The target was the mannitol-specific IIC component of the PTS system from Bacillota.

Target sequence: MKGKKIEKKISKIVVACDAGMGSSAMGASTLKNKLKQAGVDVEVVNTAIDQIPGDADLVITHESLAQRAKSHAPKAEHISIKNFIGSPVYDELVERLSK

Starting minibinder sequence: SSEARRFLIEMYLFALKNLPGKRGRLRRLKERIMRTGNLDDFARTFSRSFARQEDRLLEEAKSPEDQPRRMAEIFLDEMEAWLARQ

Predicted starting complex, target first:
């Protein structure tokens, strides 16, 4: 095992938007499917920003909401995206987490 | 809201890509929804409808790319159903 216990483990990913609805739900489902097909065991949820759980390891938000998300969940890793639907970030995350 | 407007535009462009035979219908439905001024309700209603179907979509998927057409079809159906209730 090359440093898995030393590296920060991603167990929970949150796809967040202002209302916790709409495209973040679609984005979360897209990521869930890609992780499932790759055999990666990581929890994915969609929430409103003010409902991001304290145990979130990675938060994905639209770039217009990034500062609010970072303020609400300062300990999480943050990725800002332009579109929830069709973002290249999901494939990049699957590759990163499949190691 | 700006989030609901962004959602509608994002899903519309996604649906155009994945349902090319439905471009005219998609454009007309998008324009009708925009004219209602009730975009937050549309986004919330769609989210509930999608949540009811998500488990089936995930169970039926055979590859990482198996969802786009089905998601676009759900979006089209919800546009029609939501407008019928306006």
């Amino acid at each position: 095992m090359k440093g898995k216990k030393i590296e920060k483990k991603i167990s929970k990913i949150v796809v967040a938007c202002d209302a916790g609805m709409g495209s973040s739900a679609m984005g979360a489902s897209t990521l869930k499917n890609k992780l499932k097909q790759a055999g990666v065991d990581v929890e994915v949820v969609n929430t409103a920003i003010d409902q991001i759980p304290g145990d979130a390891d990675l938060v994905i938000t639209h770039e217009s909401l990034a500062q609010r998300a970072k303020s609400h969940a300062p300990k999480a890793e943050h990725i800002s995206i332009k579109n929830f639907i069709g973002s290249p970030v999901y494939d990049e995350l699957v590759e990163r987490l499949s190691k | 809201s700006s989030e609901a407007r962004r959602f509608l535009i994002e899903m519309y462009l996604f649906a155009l890509k994945n349902l090319p035979g439905k471009r005219g219908r998609l454009r007309r439905l998008k324009e009708r929804i925009m004219r209602t001024g009730n975009l937050d309700d549309f986004a919330r209603t769609f989210s509930r409808s999608f949540a009811r179907q998500e488990d089936r979509l995930l169970e039926e998927a055979k590859s990482p790319e198996d969802q786009p057409r089905r998601m676009a079809e759900i979006f089209l159906d919800e546009m029609e159903a939501w407008l019928a209730r306006q």

Every structure and binding outcome described here was predicted by computation, and none was measured.

## Mutant 1: position 14

The starting design served as the first parent sequence. Binder phenylalanine 14, which rested against target Ile85, was changed to tyrosine. Predicted binding was essentially unchanged, and the replacement was not kept. Tyr14 still met Ile85, suggesting that either ring could cover it, although binder Glu10 and Ser63 lost hydrogen bonds to the target.

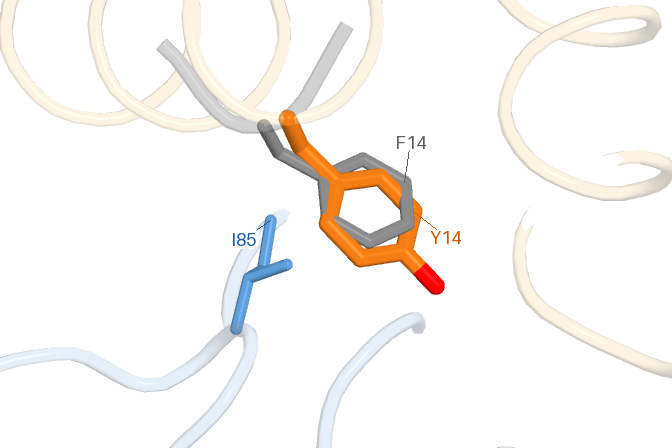
Binder phenylalanine 14 to tyrosine, with the old side chain in gray, the new one in orange and target Ile85 in blue. Here and below, any dashes link polar atoms that lie close in one sampled model; the text goes by what most predictions agree on, which may be fewer bonds.

## Mutant 2: positions 10, 46 and 67

This mutant combined glutamate 10 to glutamine, phenylalanine 46 to tyrosine and glutamine 67 to arginine. Glu10 had hydrogen-bonded to the backbone of target Phe84 and Ile85, while Phe46 touched target Met26 and Gln67 target Asn33. A large predicted loss followed, and the set was discarded. The model could not place the binder reliably, so no single cause could be identified.

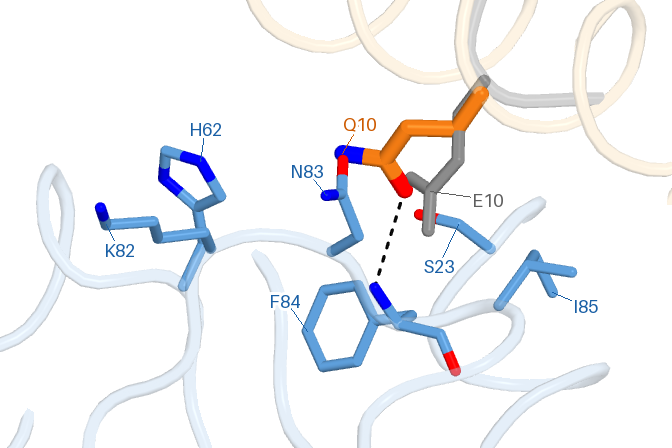
Glutamate 10 to glutamine, near target Ser23, Asn83, Phe84 and Ile85.

## Mutant 3: positions 58, 63 and 65

The replacements were leucine 58 to tyrosine, serine 63 to threonine and glutamate 65 to aspartate. Leu58 had lain against target Lys32 and Asn33, the Ser63 backbone bonded to Asn33, and Glu65 had no lasting contact. Predicted binding was weaker, so the parent sequence stood. The mutant's placement was too uncertain to explain why.

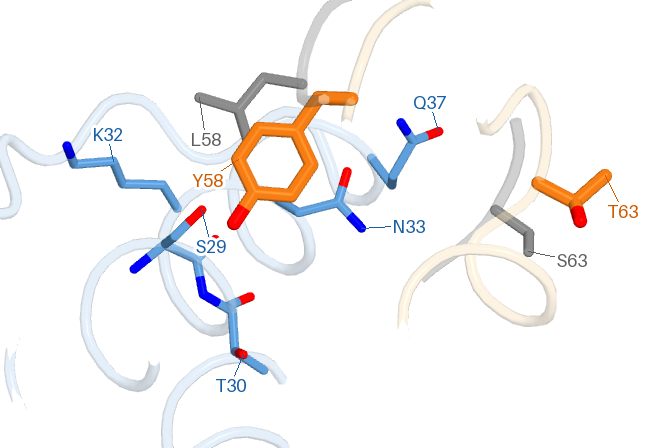
Leucine 58 to tyrosine and serine 63 to threonine, overlaid on the parent pose near target Lys32, Asn33 and Gln37.

## Mutant 4: position 67

In the binder's fourth helix, glutamine 67, which touched target Asn33, was changed to phenylalanine. This was predicted to strengthen binding, and the mutant became the parent sequence. Phe67 spread across Ser29, Thr30 and Asn33 of the target helix, and binder Glu54 gained packing against target Lys32. The small serine and threonine side chains probably left room for a broad ring to cover more surface.

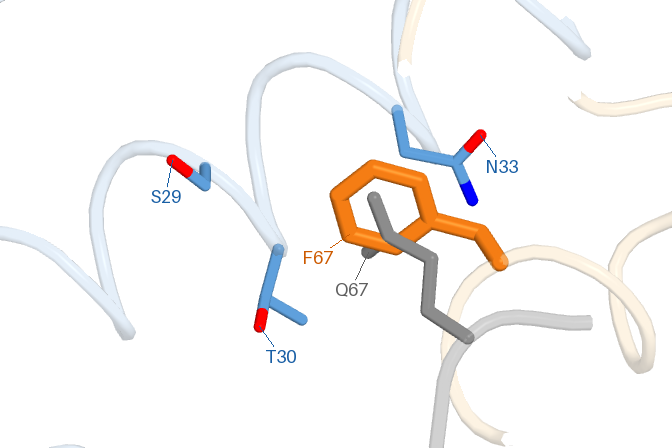
Glutamine 67 to phenylalanine, beside target Ser29, Thr30 and Asn33.

## Mutant 5: position 54

Glutamate 54, in the binder's third helix, was changed to methionine. Its carboxylate had formed a hydrogen bond with target Ser29 and a salt bridge with target Lys32. By the model, the mutant was less likely to bind, and it was dropped. Met54 only grazed the target, and an uncharged side chain presumably could not compensate for those polar bonds.

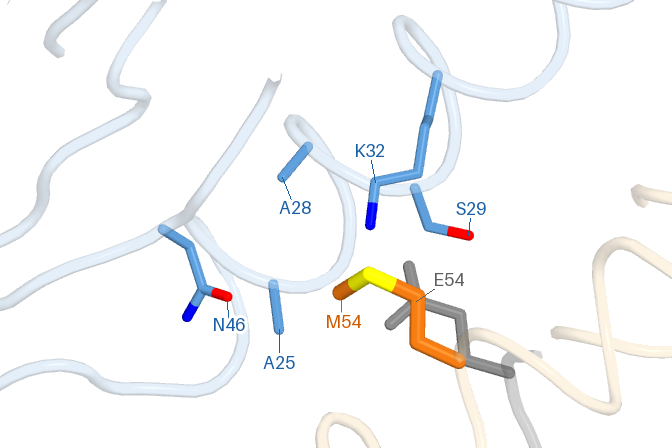
Glutamate 54 to methionine, near target Ala25, Ser29, Lys32 and Asn46.

## Mutant 6: position 54

Changing glutamate 54 to aspartate shortened the acid that engaged target Ser29 and Lys32 by one carbon. The result was a predicted loss, and glutamate stayed. Asp54 preserved the hydrogen bond and salt bridge but no longer packed against either partner, which suggested that length mattered as well as charge.

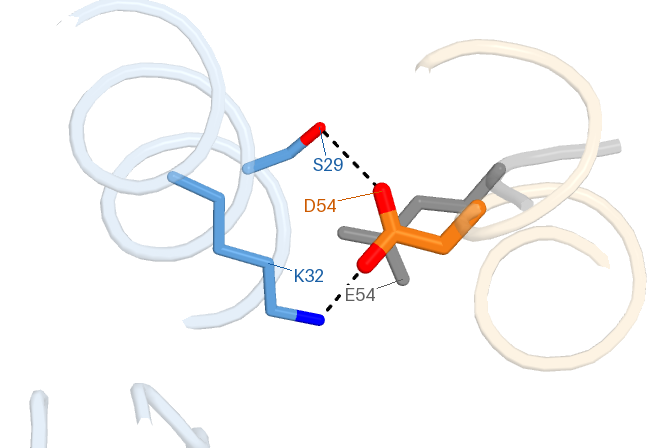
Glutamate 54 to aspartate, with target Ser29 and Lys32.

## Mutant 7: position 43

Alanine 43, a residue of the binder's third helix without a persistent target contact, was changed to histidine. Predicted binding was much stronger, and His43 joined Phe67 in the parent sequence. The ring reached Met21 in a target loop, plausibly filling space that alanine's methyl group left open. Elsewhere, binder Glu3 gained packing with target Ala19, while binder Arg6 lost touch with target His62.

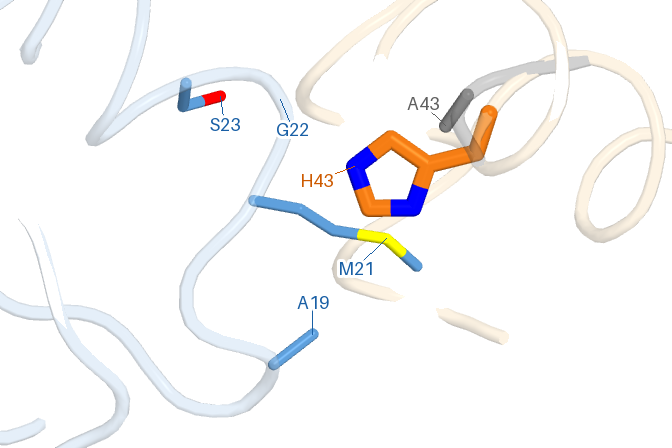
Alanine 43 to histidine, near target Ala19, Met21, Gly22 and Ser23.

## Mutant 8: position 63

Serine 63, in a binder loop and by now without a stable target contact, was changed to asparagine. The prediction scarcely moved, and serine was retained. Asn63 also stayed clear of the target, which probably accounted for the indifference.

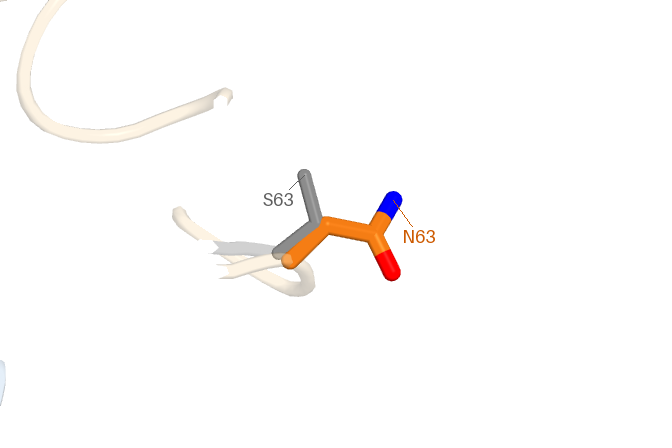
Serine 63 to asparagine, with no target residue close enough to draw.

## Mutant 9: position 47

Binder serine 47 was changed to asparagine. It had touched target Met21 and hydrogen-bonded to the backbone of target Gly22. The mutant was about as likely to bind, by the model, and was not adopted. Asn47 reproduced these interactions, so either small polar residue seemed adequate, although binder Glu10 lost its bonds to the target backbone.

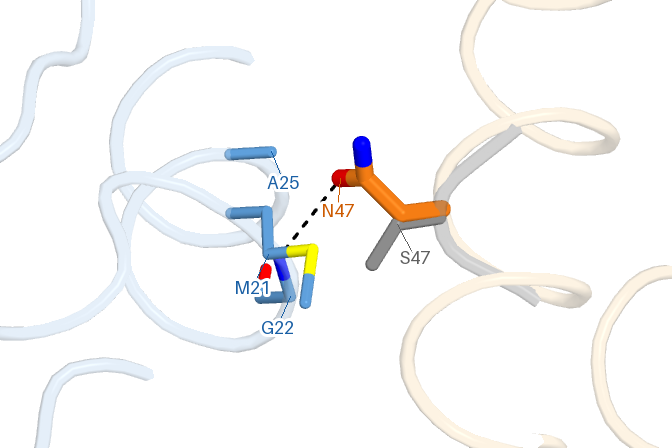
Serine 47 to asparagine, beside target Met21, Gly22 and Ala25.

## Mutant 10: position 50

Binder phenylalanine 50, lying over target Met26 and Ser29, was changed to glutamine. There was no clear predicted gain or loss, and phenylalanine remained. Gln50 kept only the Met26 contact. Binder Phe14 gained contact with that methionine as binder Phe46 lost it, so rearranged packing may have absorbed the change.

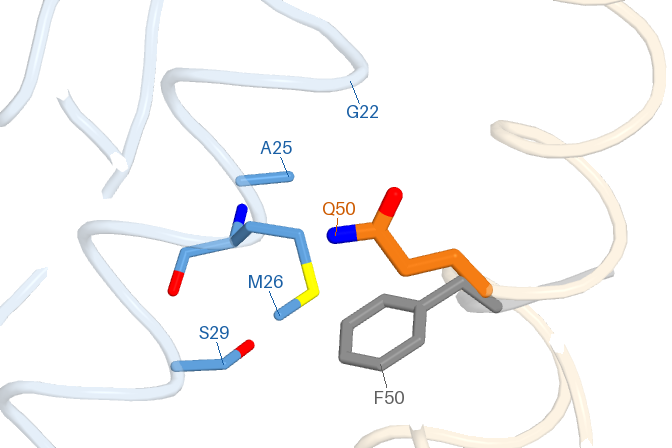
Phenylalanine 50 to glutamine, near target Ala25, Met26 and Ser29.

## Mutant 11: positions 7, 63 and 64

Phenylalanine 7 to glutamine was combined with serine 63 to asparagine and proline 64 to aspartate. Phe7, in the first helix, had covered target Gly22 and Ser23, whereas neither loop residue then had a lasting contact. Together they gave a predicted gain, and all three entered the parent sequence.

Gln7 hydrogen-bonded to target Ser23, as binder Glu10 now did too. Asn63 remained free, and Asp64 merely brushed target Asn33 and Gln37. Giving the serine hydroxyl polar partners was a plausible reason for the gain, but Gln7 was not tested alone.

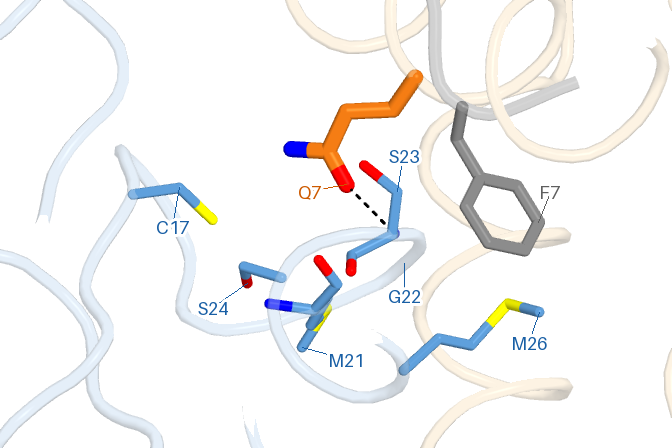
Phenylalanine 7 to glutamine, among target Gly22, Ser23 and Ser24.

## Mutant 12: position 54

The replacement of glutamate 54 with glycine removed the side chain that bonded to target Ser29 and Lys32. It was predicted to weaken binding greatly and was rejected. Gly54 hardly reached Ser29, and binder His43, Arg44 and Ser47 lost packing against target Met21 or Gly22. Beyond the missing bonds, glycine's flexibility may have loosened the third helix.

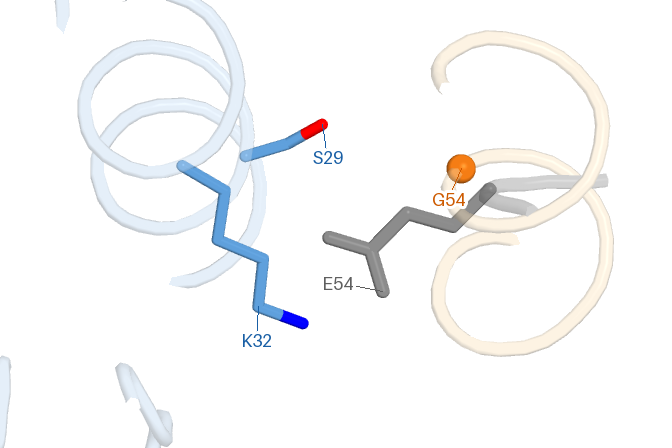
Glutamate 54 to glycine, with target Ser29 and Lys32.

## Mutant 13: positions 7, 12 and 47

This mutant carried glutamine 7 to phenylalanine, tyrosine 12 to phenylalanine and serine 47 to asparagine. Gln7 had bonded to target Ser23 and Ser47 to target Gly22, while Tyr12 had no regular target partner. Predicted binding was far weaker, and none was kept.

Phe7 covered Gly22 and Ser23 without a hydrogen bond, Phe12 stayed off the target, and Asn47 matched serine's contacts. Since Asn47 had been neutral earlier, the lost Ser23 bond was a reasonable suspect, though an effect of Phe12 on the fold could not be excluded.

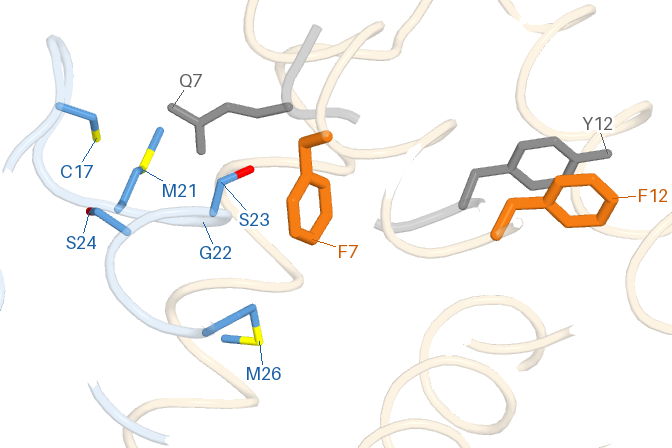
Glutamine 7 to phenylalanine and tyrosine 12 to phenylalanine, with target Gly22, Ser23 and Met26.

## Mutant 14: position 49

Serine 49, in the binder's third helix but without a consistent target contact, was changed to alanine. Predicted binding held level, leaving the parent sequence in place. Ala49 was equally uninvolved, and alanine's preference for helices apparently added little.

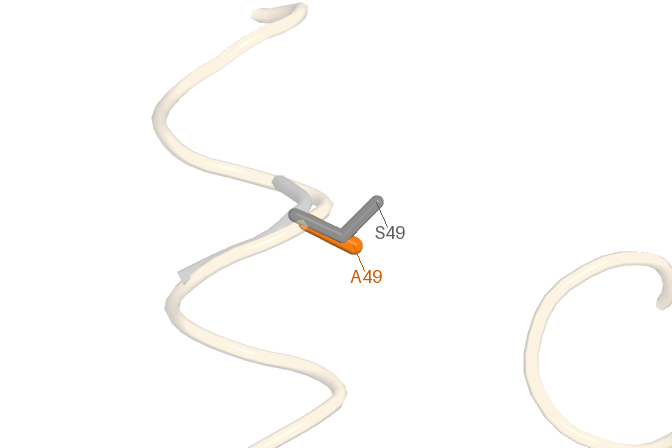
Serine 49 to alanine, with no target residue in range.

## Mutant 15: position 31

Glutamate 31 to arginine reversed a charge in the binder's second helix, at a position that did not engage the target. The model registered no real difference in binding, and glutamate stayed. Arg31 found no target partner either, and was probably too distant to matter.

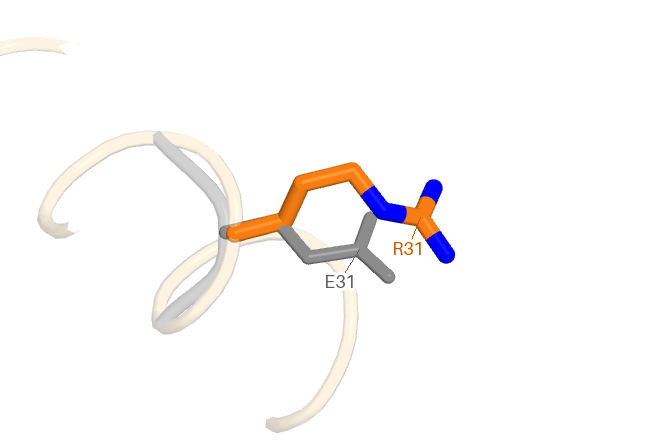
Glutamate 31 to arginine, with no target residue near enough to show.

## Mutant 16: position 58

Binder leucine 58 was changed to lysine. Its side chain had rested on target Lys32 and Asn33, and its backbone had hydrogen-bonded to target Lys36. The predicted loss was large, and leucine was retained. Lys58 touched only Lys32, bringing positive charges together. Repulsion likely spoiled a site where leucine could lie against the hydrocarbon portion of the target lysine.

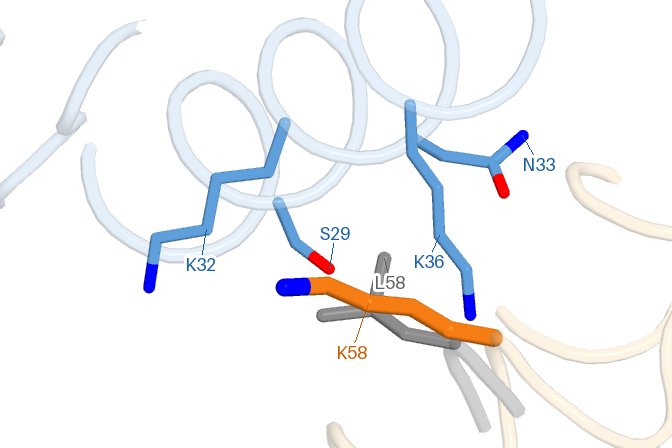
Leucine 58 to lysine, beside target Lys32, Asn33 and Lys36.

## Mutant 17: positions 6, 14 and 50

The replacements were arginine 6 to aspartate, phenylalanine 14 to lysine and phenylalanine 50 to histidine. In the parent sequence, Arg6 touched target His62, Phe14 target Met26 and Ile85, and Phe50 target Ala25, Met26 and Ser29. By the model, this mutant was far less likely to bind, and it was set aside. No dependable arrangement emerged. Polar groups around Met26 may have been costly, but the three effects could not be separated.

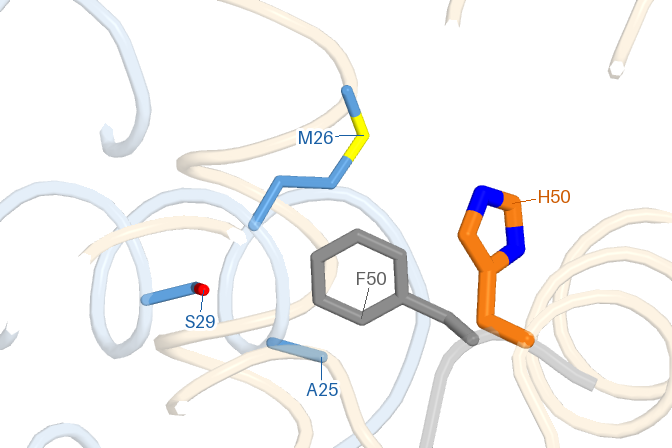
Phenylalanine 50 to histidine, overlaid on the parent pose near target Ala25, Met26 and Ser29.

## Mutant 18: position 17

Lysine 17, in the binder's first helix and lacking a sustained target contact, was changed to glutamine. Predicted binding was much the same, and lysine was kept. Gln17 likewise did not engage the target, suggesting that this charge contributed little.

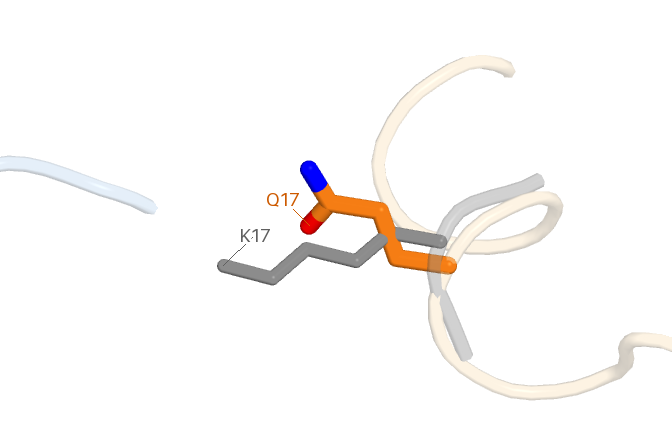
Lysine 17 to glutamine, with no target residue close enough to appear.

## What the predictions favored

The best design was mutant 11, which carried Gln7, His43, Asn63, Asp64 and Phe67. Its interface was confidently modelled, and its predicted binding was far stronger than that of the starting design.

Final sequence: SSEARRQLIEMYLFALKNLPGKRGRLRRLKERIMRTGNLDDFHRTFSRSFARQEDRLLEEAKNDEDFPRRMAEIFLDEMEAWLARQ

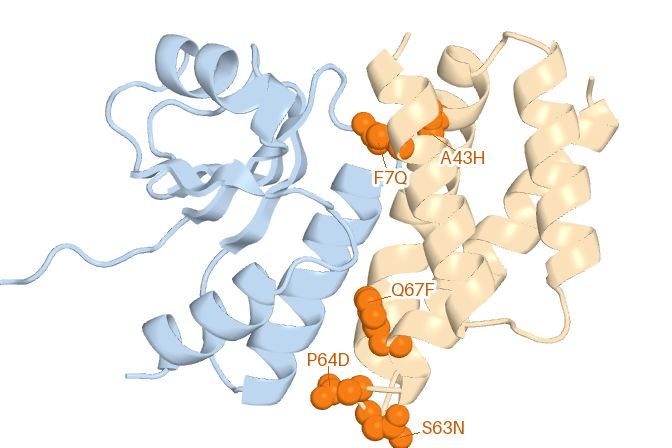
The final complex, with the target in pale blue, the binder in pale orange and side chains that differ from the start as orange spheres.

Along the target helix, the predictions favored a long acidic side chain at binder position 54 for target Ser29 and Lys32, leucine at 58, and an aromatic ring at 67. Beside target Met21 and Gly22, they preferred histidine to alanine at 43 and accepted serine or asparagine at 47. Target Ser23 appeared to suit a hydrogen-bonding residue at 7, although that evidence came from combined replacements.

The best design also retained binder Glu10 against the backbone of target Phe84 and Ile85, and surrounded target Met26 with the nonpolar binder residues Met11, Phe14, Phe46, Phe50 and Met71, though tyrosine at 14 and glutamine at 50 were each tolerated. The predictions disfavored shortening or removing the acid at 54 and placing a positive charge at 58, and single replacements that stayed out of the target's reach brought no predicted gain.